# Antibody substitutions at the surface of an *Acinetobacter* thioredoxin family protein

The target is a thioredoxin family protein from *Acinetobacter*; the sequence used may be one domain of it.

Target sequence: FQKILAAAPADRAIVVDIYADWCVACQPIEHRILKAPEVQAALAPYYLIKLDLSHYDQSHEALLKQWNILGPPTYLFLNKQQQEIRSLRLTGAFSQQELLQQLGSLSKAKDSN

Starting antibody, heavy and light variable domains: VH: EVQLVESGGGLVQPGGSLRLSCAASGFTFKKYYMHWVRQAPGKGLEWVAVINPPVGTTAYADSVKGRFTISADTSKNTAYLQMNSLRAEDTAVYYCARSNFYKGIPFEYWGQGTLVTVSS VL: DIQMTQSPSSLSASVGDRVTITCRASQDIGKFLAWYQQKPGKAPKLLIYSANTLQSGVPSRFSGSGSGTDFTLTISSLQPEDFATYYCQQNLNWRWTFGQGTKVEIK

All structures and binding effects described here were computed with a model, none was measured, and residues are numbered sequentially along each chain.

## Heavy CDR-H2 and CDR-H3, facing Ile69 and Trp22

Step 1 combined two substitutions, heavy threonine 57 to valine and heavy tyrosine 102 to arginine. The pair ranked higher than the starting design and became the parent. Heavy Thr57, in CDR-H2, had rested against target Asn68, Ile69 and Leu70, with a side-chain hydrogen bond to the backbone of Ile69. Val57 kept all three packing contacts but gave up that bond. In CDR-H3, heavy Tyr102 had covered target Trp22 and Pro72 and shared a backbone-to-backbone hydrogen bond with Val24; Arg102 kept only the contact with Trp22. Neighbouring heavy Phe101 moved from target Pro73 to Trp22 and Pro72. Valine's apolar side chain probably suited Ile69 and Leu70, but the two substitutions were not separated.

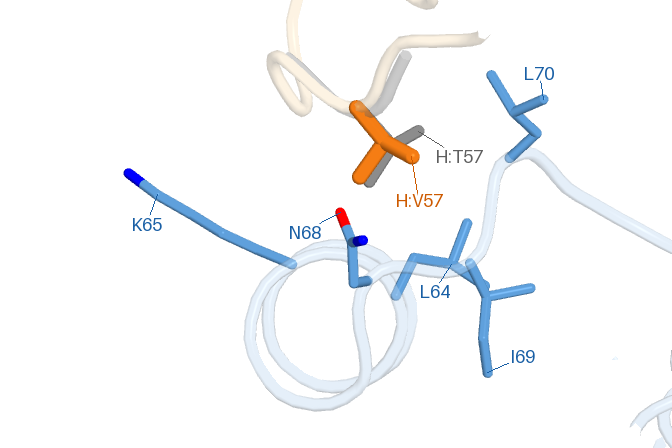
Close-up of heavy threonine 57 to valine, with the old side chain in gray, the new one in orange and target residues Leu64, Lys65, Asn68, Ile69 and Leu70 in blue. In every panel, a dashed line is a polar contact in that particular model; the text counts only contacts that most of the models share.

## Heavy Tyr33 and the light CDR-L3 loop

Step 2 brought together heavy tyrosine 33 to leucine, heavy asparagine 52 to tyrosine and light asparagine 93 to phenylalanine. It ranked far lower, and the parent was kept. In the parent, heavy Tyr33 of CDR-H1 lay against target Leu70 and its side chain hydrogen-bonded to that residue's backbone. Heavy Asn52 of CDR-H2 made a side-chain hydrogen bond to the same backbone, while light Asn93 of CDR-L3 only grazed target Thr91, Gly92 and Ala93. The model could not place any of the three new side chains with confidence. One likely cost was at position 33, since leucine has no polar group with which to replace tyrosine's hydrogen bond.

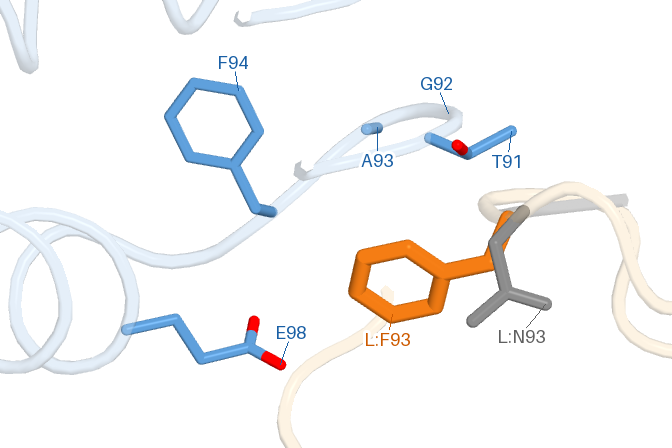
Close-up of light asparagine 93 to phenylalanine, laid onto the earlier design's pose, near target Thr91, Gly92, Ala93, Phe94 and Glu98.

Step 3 paired heavy tyrosine 33 to glutamate with light leucine 92 to aspartate. The result again ranked far below the parent, which stayed in place. Heavy Tyr33 still had its packing and hydrogen bond at target Leu70. Light Leu92, in CDR-L3, touched target Ala93 and also joined it through a backbone-to-backbone hydrogen bond. Neither acidic replacement settled into a reliable position. Both put a negative charge where the parent had made apolar contact, which plausibly contributed to the fall.

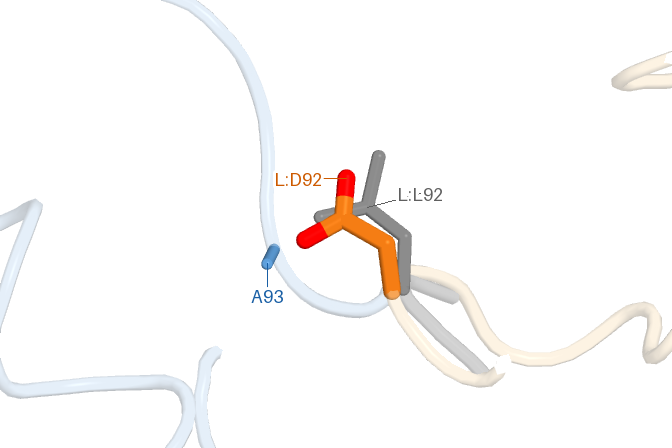
Close-up of light leucine 92 to aspartate, laid onto the earlier design's pose, near target Ala93.

Step 4 joined heavy tyrosine 33 to leucine, heavy valine 55 to tryptophan and heavy arginine 102 to isoleucine. It ranked far lower and was not carried forward. Besides Tyr33 at target Leu70, the substitutions affected heavy Val55 of CDR-H2, which touched target Glu61, Leu64 and Lys65, and heavy Arg102, which lay over target Trp22. The modelled positions of all three replacements were uncertain. Tryptophan is much larger than valine and may have been hard to fit beside Leu64, though the drop belongs to the trio as a whole.

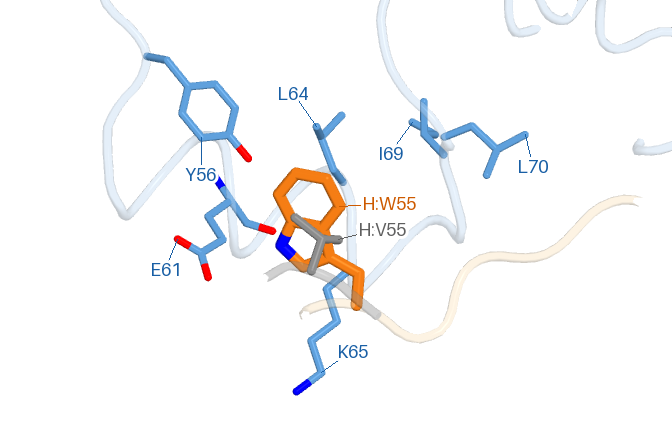
Close-up of heavy valine 55 to tryptophan, near target Tyr56, Glu61, Leu64, Lys65, Ile69 and Leu70.

## Heavy CDR-H2 and the aromatic contact at Trp22

Step 5 tested heavy valine 57 to methionine together with heavy threonine 58 to alanine. The pair ranked far below the parent, which remained unchanged. Heavy Val57 had been in contact with target Asn68, Ile69 and Leu70, whereas heavy Thr58, its neighbour in CDR-H2, had made only slight contact with Leu70. Neither new side chain was placed confidently. Methionine is also apolar, so polarity does not account for the result; its longer, more flexible side chain may have fitted this spot less well.

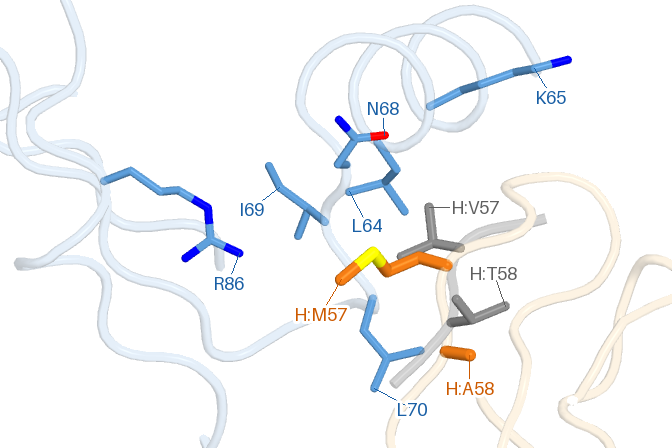
Close-up of heavy valine 57 to methionine and heavy threonine 58 to alanine, near target Leu64, Lys65, Asn68, Ile69, Leu70 and Arg86.

Step 6 put together heavy valine 55 to phenylalanine, heavy valine 57 to leucine and heavy arginine 102 to glycine. It ranked far lower, so the parent stood. The two valines supplied the CDR-H2 contacts: Val55 with target Glu61, Leu64 and Lys65, and Val57 with Asn68, Ile69 and Leu70. Arg102 added its contact with Trp22 from CDR-H3. None of the replacements had a dependable predicted position. Glycine has no side chain to cover Trp22, a probable loss, but the two enlarged valines could have contributed as well.

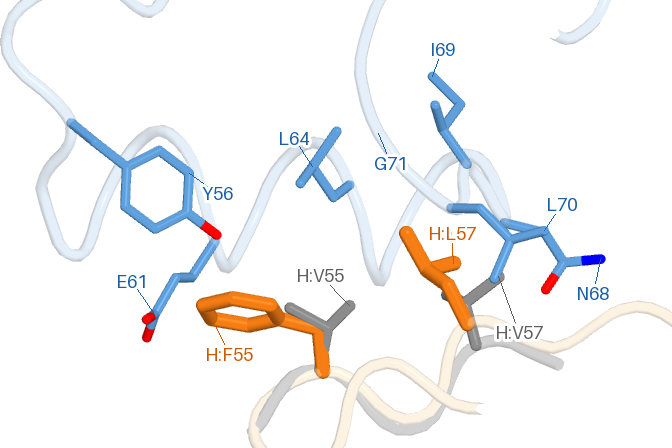
Close-up of heavy valine 55 to phenylalanine and heavy valine 57 to leucine, laid onto the earlier design's pose, near target Tyr56, Glu61, Leu64, Asn68, Ile69, Leu70 and Gly71.

Step 7 coupled heavy tyrosine 33 to serine with heavy phenylalanine 101 to valine. This, too, ranked far lower, and the parent was retained. Heavy Tyr33 packed and hydrogen-bonded at target Leu70, while heavy Phe101 of CDR-H3 covered target Trp22, Cys23 and Pro72. The model gave no trustworthy placement for Ser33 or Val101. Serine keeps a hydroxyl but loses tyrosine's ring, and valine is smaller than phenylalanine and not aromatic. The shared loss of aromatic surface is a reasonable explanation, without showing which position mattered more.

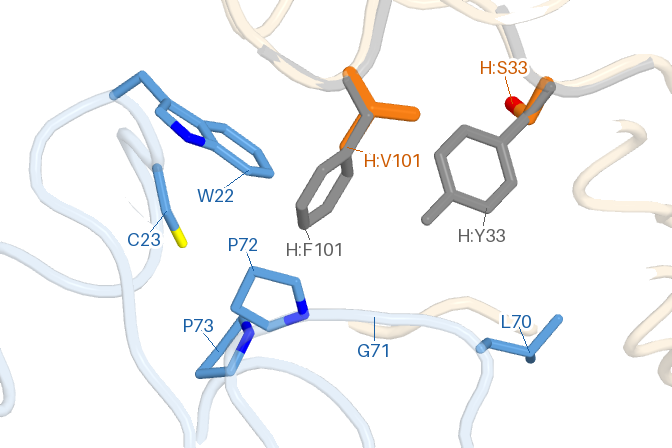
Close-up of heavy phenylalanine 101 to valine and heavy tyrosine 33 to serine, near target Trp22, Cys23, Leu70, Gly71, Pro72 and Pro73.

## The Glu61–Lys65 helix and the Ala93–Phe94 loop

Step 8 combined heavy valine 55 to threonine with light leucine 92 to tyrosine. The design ranked higher and became the new parent. Heavy Thr55 kept contact with target Glu61 and Lys65 but no longer touched Leu64. Light Tyr92 preserved the backbone-to-backbone hydrogen bond with target Ala93 and the packing there, then added packing on Phe94 and a side-chain hydrogen bond to its backbone. Heavy Pro54 gained contact with Glu61, while heavy Asn52 lost its hydrogen bond to the backbone of Leu70. Tyrosine's larger, aromatic and polar side chain probably helped at Phe94, though its share of the predicted gain was not isolated.

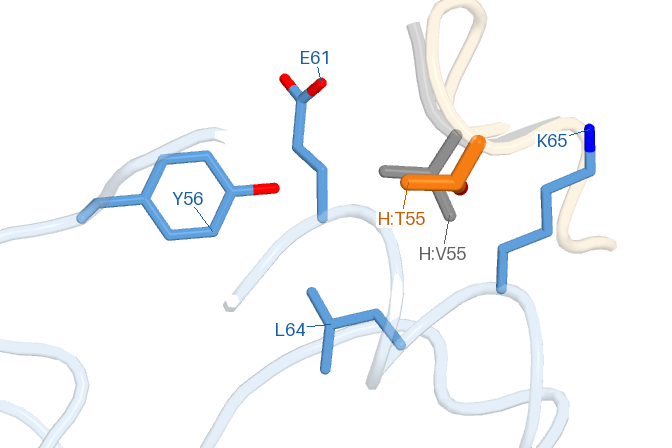
Close-up of heavy valine 55 to threonine, near target Tyr56, Glu61, Leu64 and Lys65.

Step 9 set heavy tyrosine 33 to leucine alongside heavy arginine 102 to valine. It ranked lower than the parent, a plain drop, and was set aside. Leu33 had no lasting contact with the target, so Tyr33's packing and hydrogen bond at Leu70 were gone. Val102, by contrast, still lay against Trp22. Elsewhere, heavy Asn52 regained its hydrogen bond to the backbone of Leu70, and light Gln27 formed one with target Glu98. Heavy Thr55 exchanged Lys65 for Leu64, and heavy Pro54 left Glu61. The lost contacts of Tyr33 probably outweighed these gains.

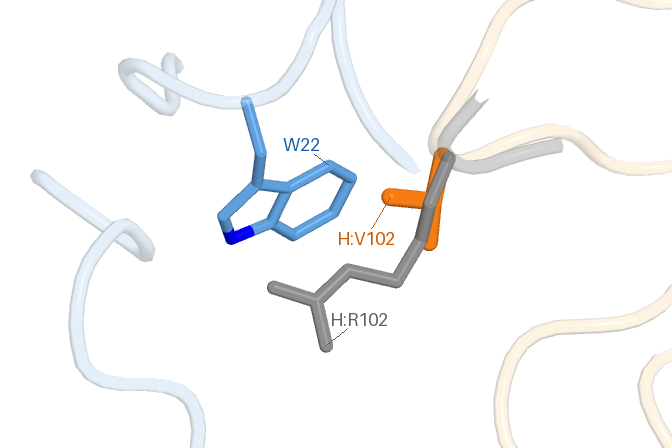
Close-up of heavy arginine 102 to valine, near target Trp22.

## Light CDR-L1 beside Val24 and Ala25

Step 10 paired heavy threonine 58 to tyrosine with light phenylalanine 32 to methionine. It ranked level with the parent, which was kept. Heavy Tyr58 made the same marginal contact with target Leu70 as Thr58 had. Light Met32, in CDR-L1, touched target Val24 and Ala25, just as Phe32 had. Methionine and phenylalanine are both apolar, which may be why one could stand in for the other here.

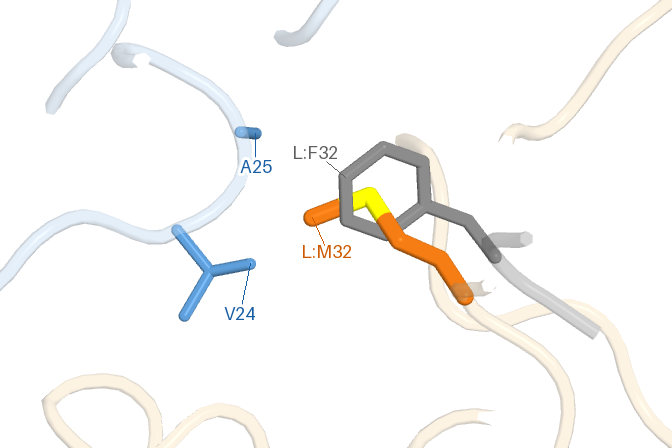
Close-up of light phenylalanine 32 to methionine, near target Val24 and Ala25.

Step 11 joined heavy lysine 103 to arginine with light phenylalanine 32 to leucine. The pair ranked higher and replaced the parent. In CDR-H3, heavy Arg103 brushed target Val24 much as Lys103 had, and the positive charge was preserved. Light Leu32 stayed against target Ala25 but lost the contact with Val24. The listed contacts therefore do not explain the improvement, and neither substitution can be given the credit.

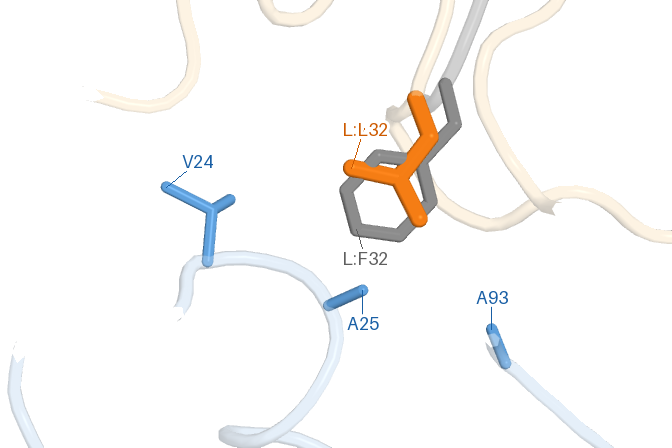
Close-up of light phenylalanine 32 to leucine, near target Val24, Ala25 and Ala93.

## Heavy CDR-H2 along Asn68, Ile69 and Leu70

Step 12 combined heavy valine 57 to glutamate with light asparagine 93 to leucine. It ranked far lower, leaving the parent in place. Heavy Val57 had continued to cover target Asn68, Ile69 and Leu70, while light Asn93 made only faint contact with Thr91 and Gly92. The predicted positions of both replacements were unreliable. Glutamate's negative charge was probably a poor match for the apolar side chains of Ile69 and Leu70, although Leu93 may also have played a part.

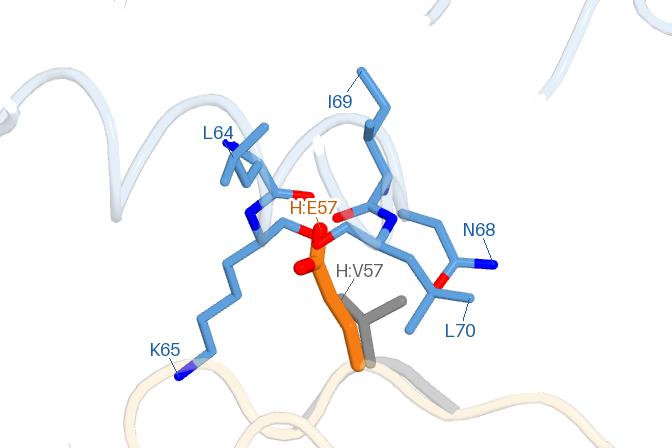
Close-up of heavy valine 57 to glutamate, laid onto the earlier design's pose, near target Leu64, Lys65, Asn68, Ile69 and Leu70.

Step 13 changed heavy threonine 55 to valine and heavy valine 57 to threonine. The double substitution ranked far lower, and the parent was not altered. Here both new side chains were placed clearly. Val55 touched target Glu61, Leu64 and Lys65, where Thr55 had reached only Lys65. Thr57 kept the contacts with Asn68, Ile69 and Leu70 and added a side-chain hydrogen bond to the backbone of Ile69. The design thus gained visible contacts yet fell sharply in predicted binding; the contacts do not explain why.

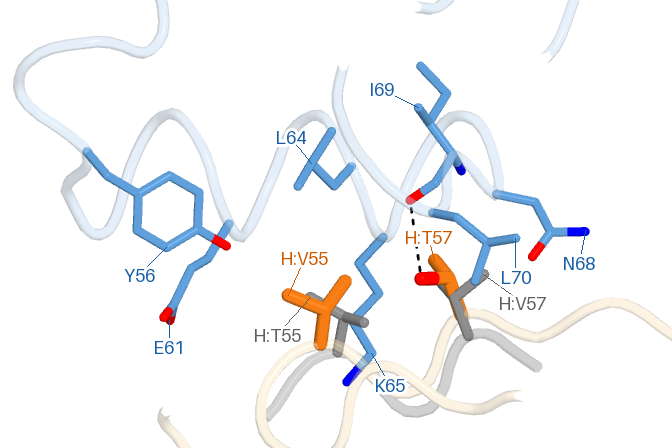
Close-up of heavy valine 57 to threonine and heavy threonine 55 to valine, near target Tyr56, Glu61, Leu64, Lys65, Asn68, Ile69 and Leu70.

## Heavy Arg30, light Leu94 and the surrounding loops

Step 14 brought in heavy lysine 30 to arginine, heavy serine 99 to aspartate and light tryptophan 94 to leucine. The trio ranked higher and became the parent. Heavy Lys30, in CDR-H1, had no stable contact, whereas Arg30 formed a salt bridge with target Glu61. Heavy Asp99, like Ser99, had no steady contact with the target. In CDR-L3, light Trp94 had touched target Leu70, Gly71 and Thr91; Leu94 kept Leu70 and Thr91 and exchanged Gly71 for Gly92. Heavy Asn52 gained a hydrogen bond to target Tyr56, and heavy Phe101 lost contact with Pro72. The new pairing of opposite charges at Glu61 is a plausible contributor, but the three effects remain unseparated.

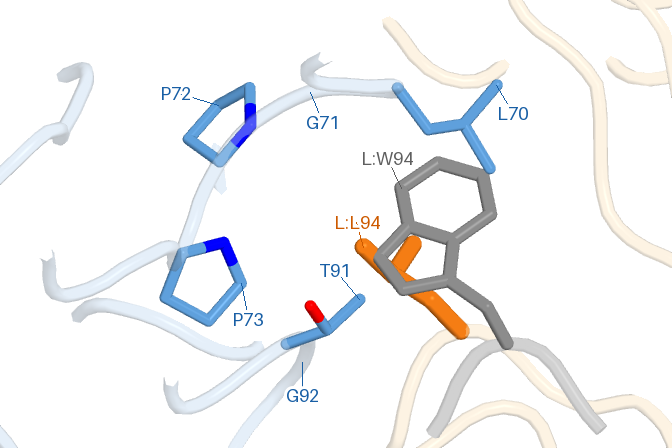
Close-up of light tryptophan 94 to leucine, near target Leu70, Gly71, Pro72, Pro73, Thr91 and Gly92.

Step 15 grouped heavy valine 57 to glutamine, heavy arginine 102 to serine and light leucine 32 to tyrosine. It ranked far lower, and the parent was kept. Before the change, heavy Val57 covered target Asn68, Ile69 and Leu70, heavy Arg102 lay against Trp22 and Tyr56, and light Leu32 touched Val24 and Ala25. None of the replacements was positioned with confidence. Glutamine put a polar group where valine had met Ile69 and Leu70, one likely source of trouble among three.

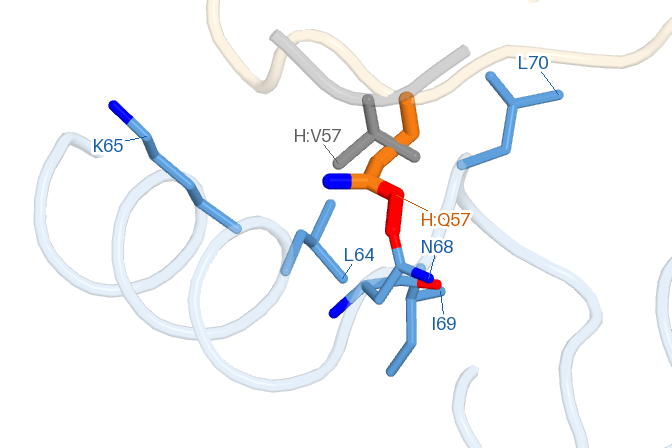
Close-up of heavy valine 57 to glutamine, near target Leu64, Lys65, Asn68, Ile69 and Leu70.

The best design overall was the one from step 14. It ranked far higher than the starting antibody, and its predicted interface was confident.

Final antibody, heavy and light variable domains: VH: EVQLVESGGGLVQPGGSLRLSCAASGFTFRKYYMHWVRQAPGKGLEWVAVINPPTGVTAYADSVKGRFTISADTSKNTAYLQMNSLRAEDTAVYYCARDNFRRGIPFEYWGQGTLVTVSS VL: DIQMTQSPSSLSASVGDRVTITCRASQDIGKLLAWYQQKPGKAPKLLIYSANTLQSGVPSRFSGSGSGTDFTLTISSLQPEDFATYYCQQNYNLRWTFGQGTKVEIK

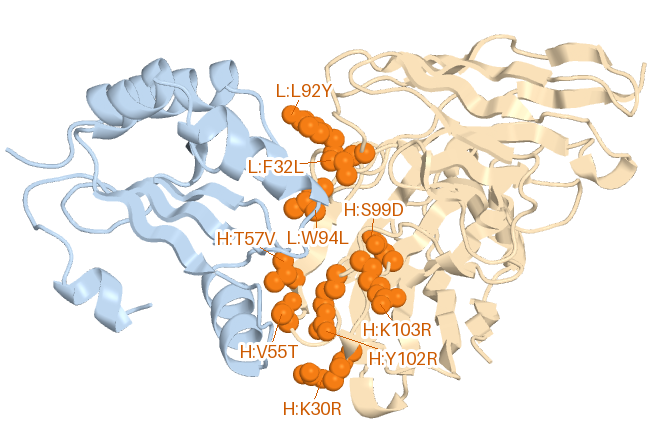
The whole final complex, with the target in pale blue, the binder in pale orange and the side chains that differ from the start shown as orange spheres.

## What this target wants from a binder

The predictions favored a compact apolar side chain at heavy 57, against target Asn68, Ile69 and Leu70. Valine arrived with a gain, while methionine, leucine, glutamate, glutamine and threonine all appeared in designs that fell far. Heavy 33 favored tyrosine, which both packed and hydrogen-bonded at Leu70; leucine, glutamate and serine each accompanied a loss. Every one of these tests included another substitution, so the pattern is stronger than any single comparison.

Around target Trp22, the predictions favored keeping heavy Phe101 and Arg102. Valine at 101 and isoleucine, glycine, valine or serine at 102 all came in lower-ranked combinations, but none was tested alone. At heavy 55, beside the Glu61–Lys65 helix, threonine came with a gain, and bulky tryptophan and phenylalanine came with large losses. Arginine at heavy 30 offered a charge partner for Glu61.

On the light chain, position 32 favored a modest apolar side chain near Val24 and Ala25: leucine came with a gain, methionine held level, and tyrosine was part of a large loss. Tyrosine at 92 suited the Ala93–Phe94 loop, whereas aspartate there was best avoided. Leucine at 94 was compatible with Leu70, Thr91 and Gly92. Asparagine at 93 was the safer choice over phenylalanine or leucine, though its own contacts were slight.

Contact lists alone were an incomplete guide: step 13 added contacts and ranked far lower, while step 11 lost one and ranked higher.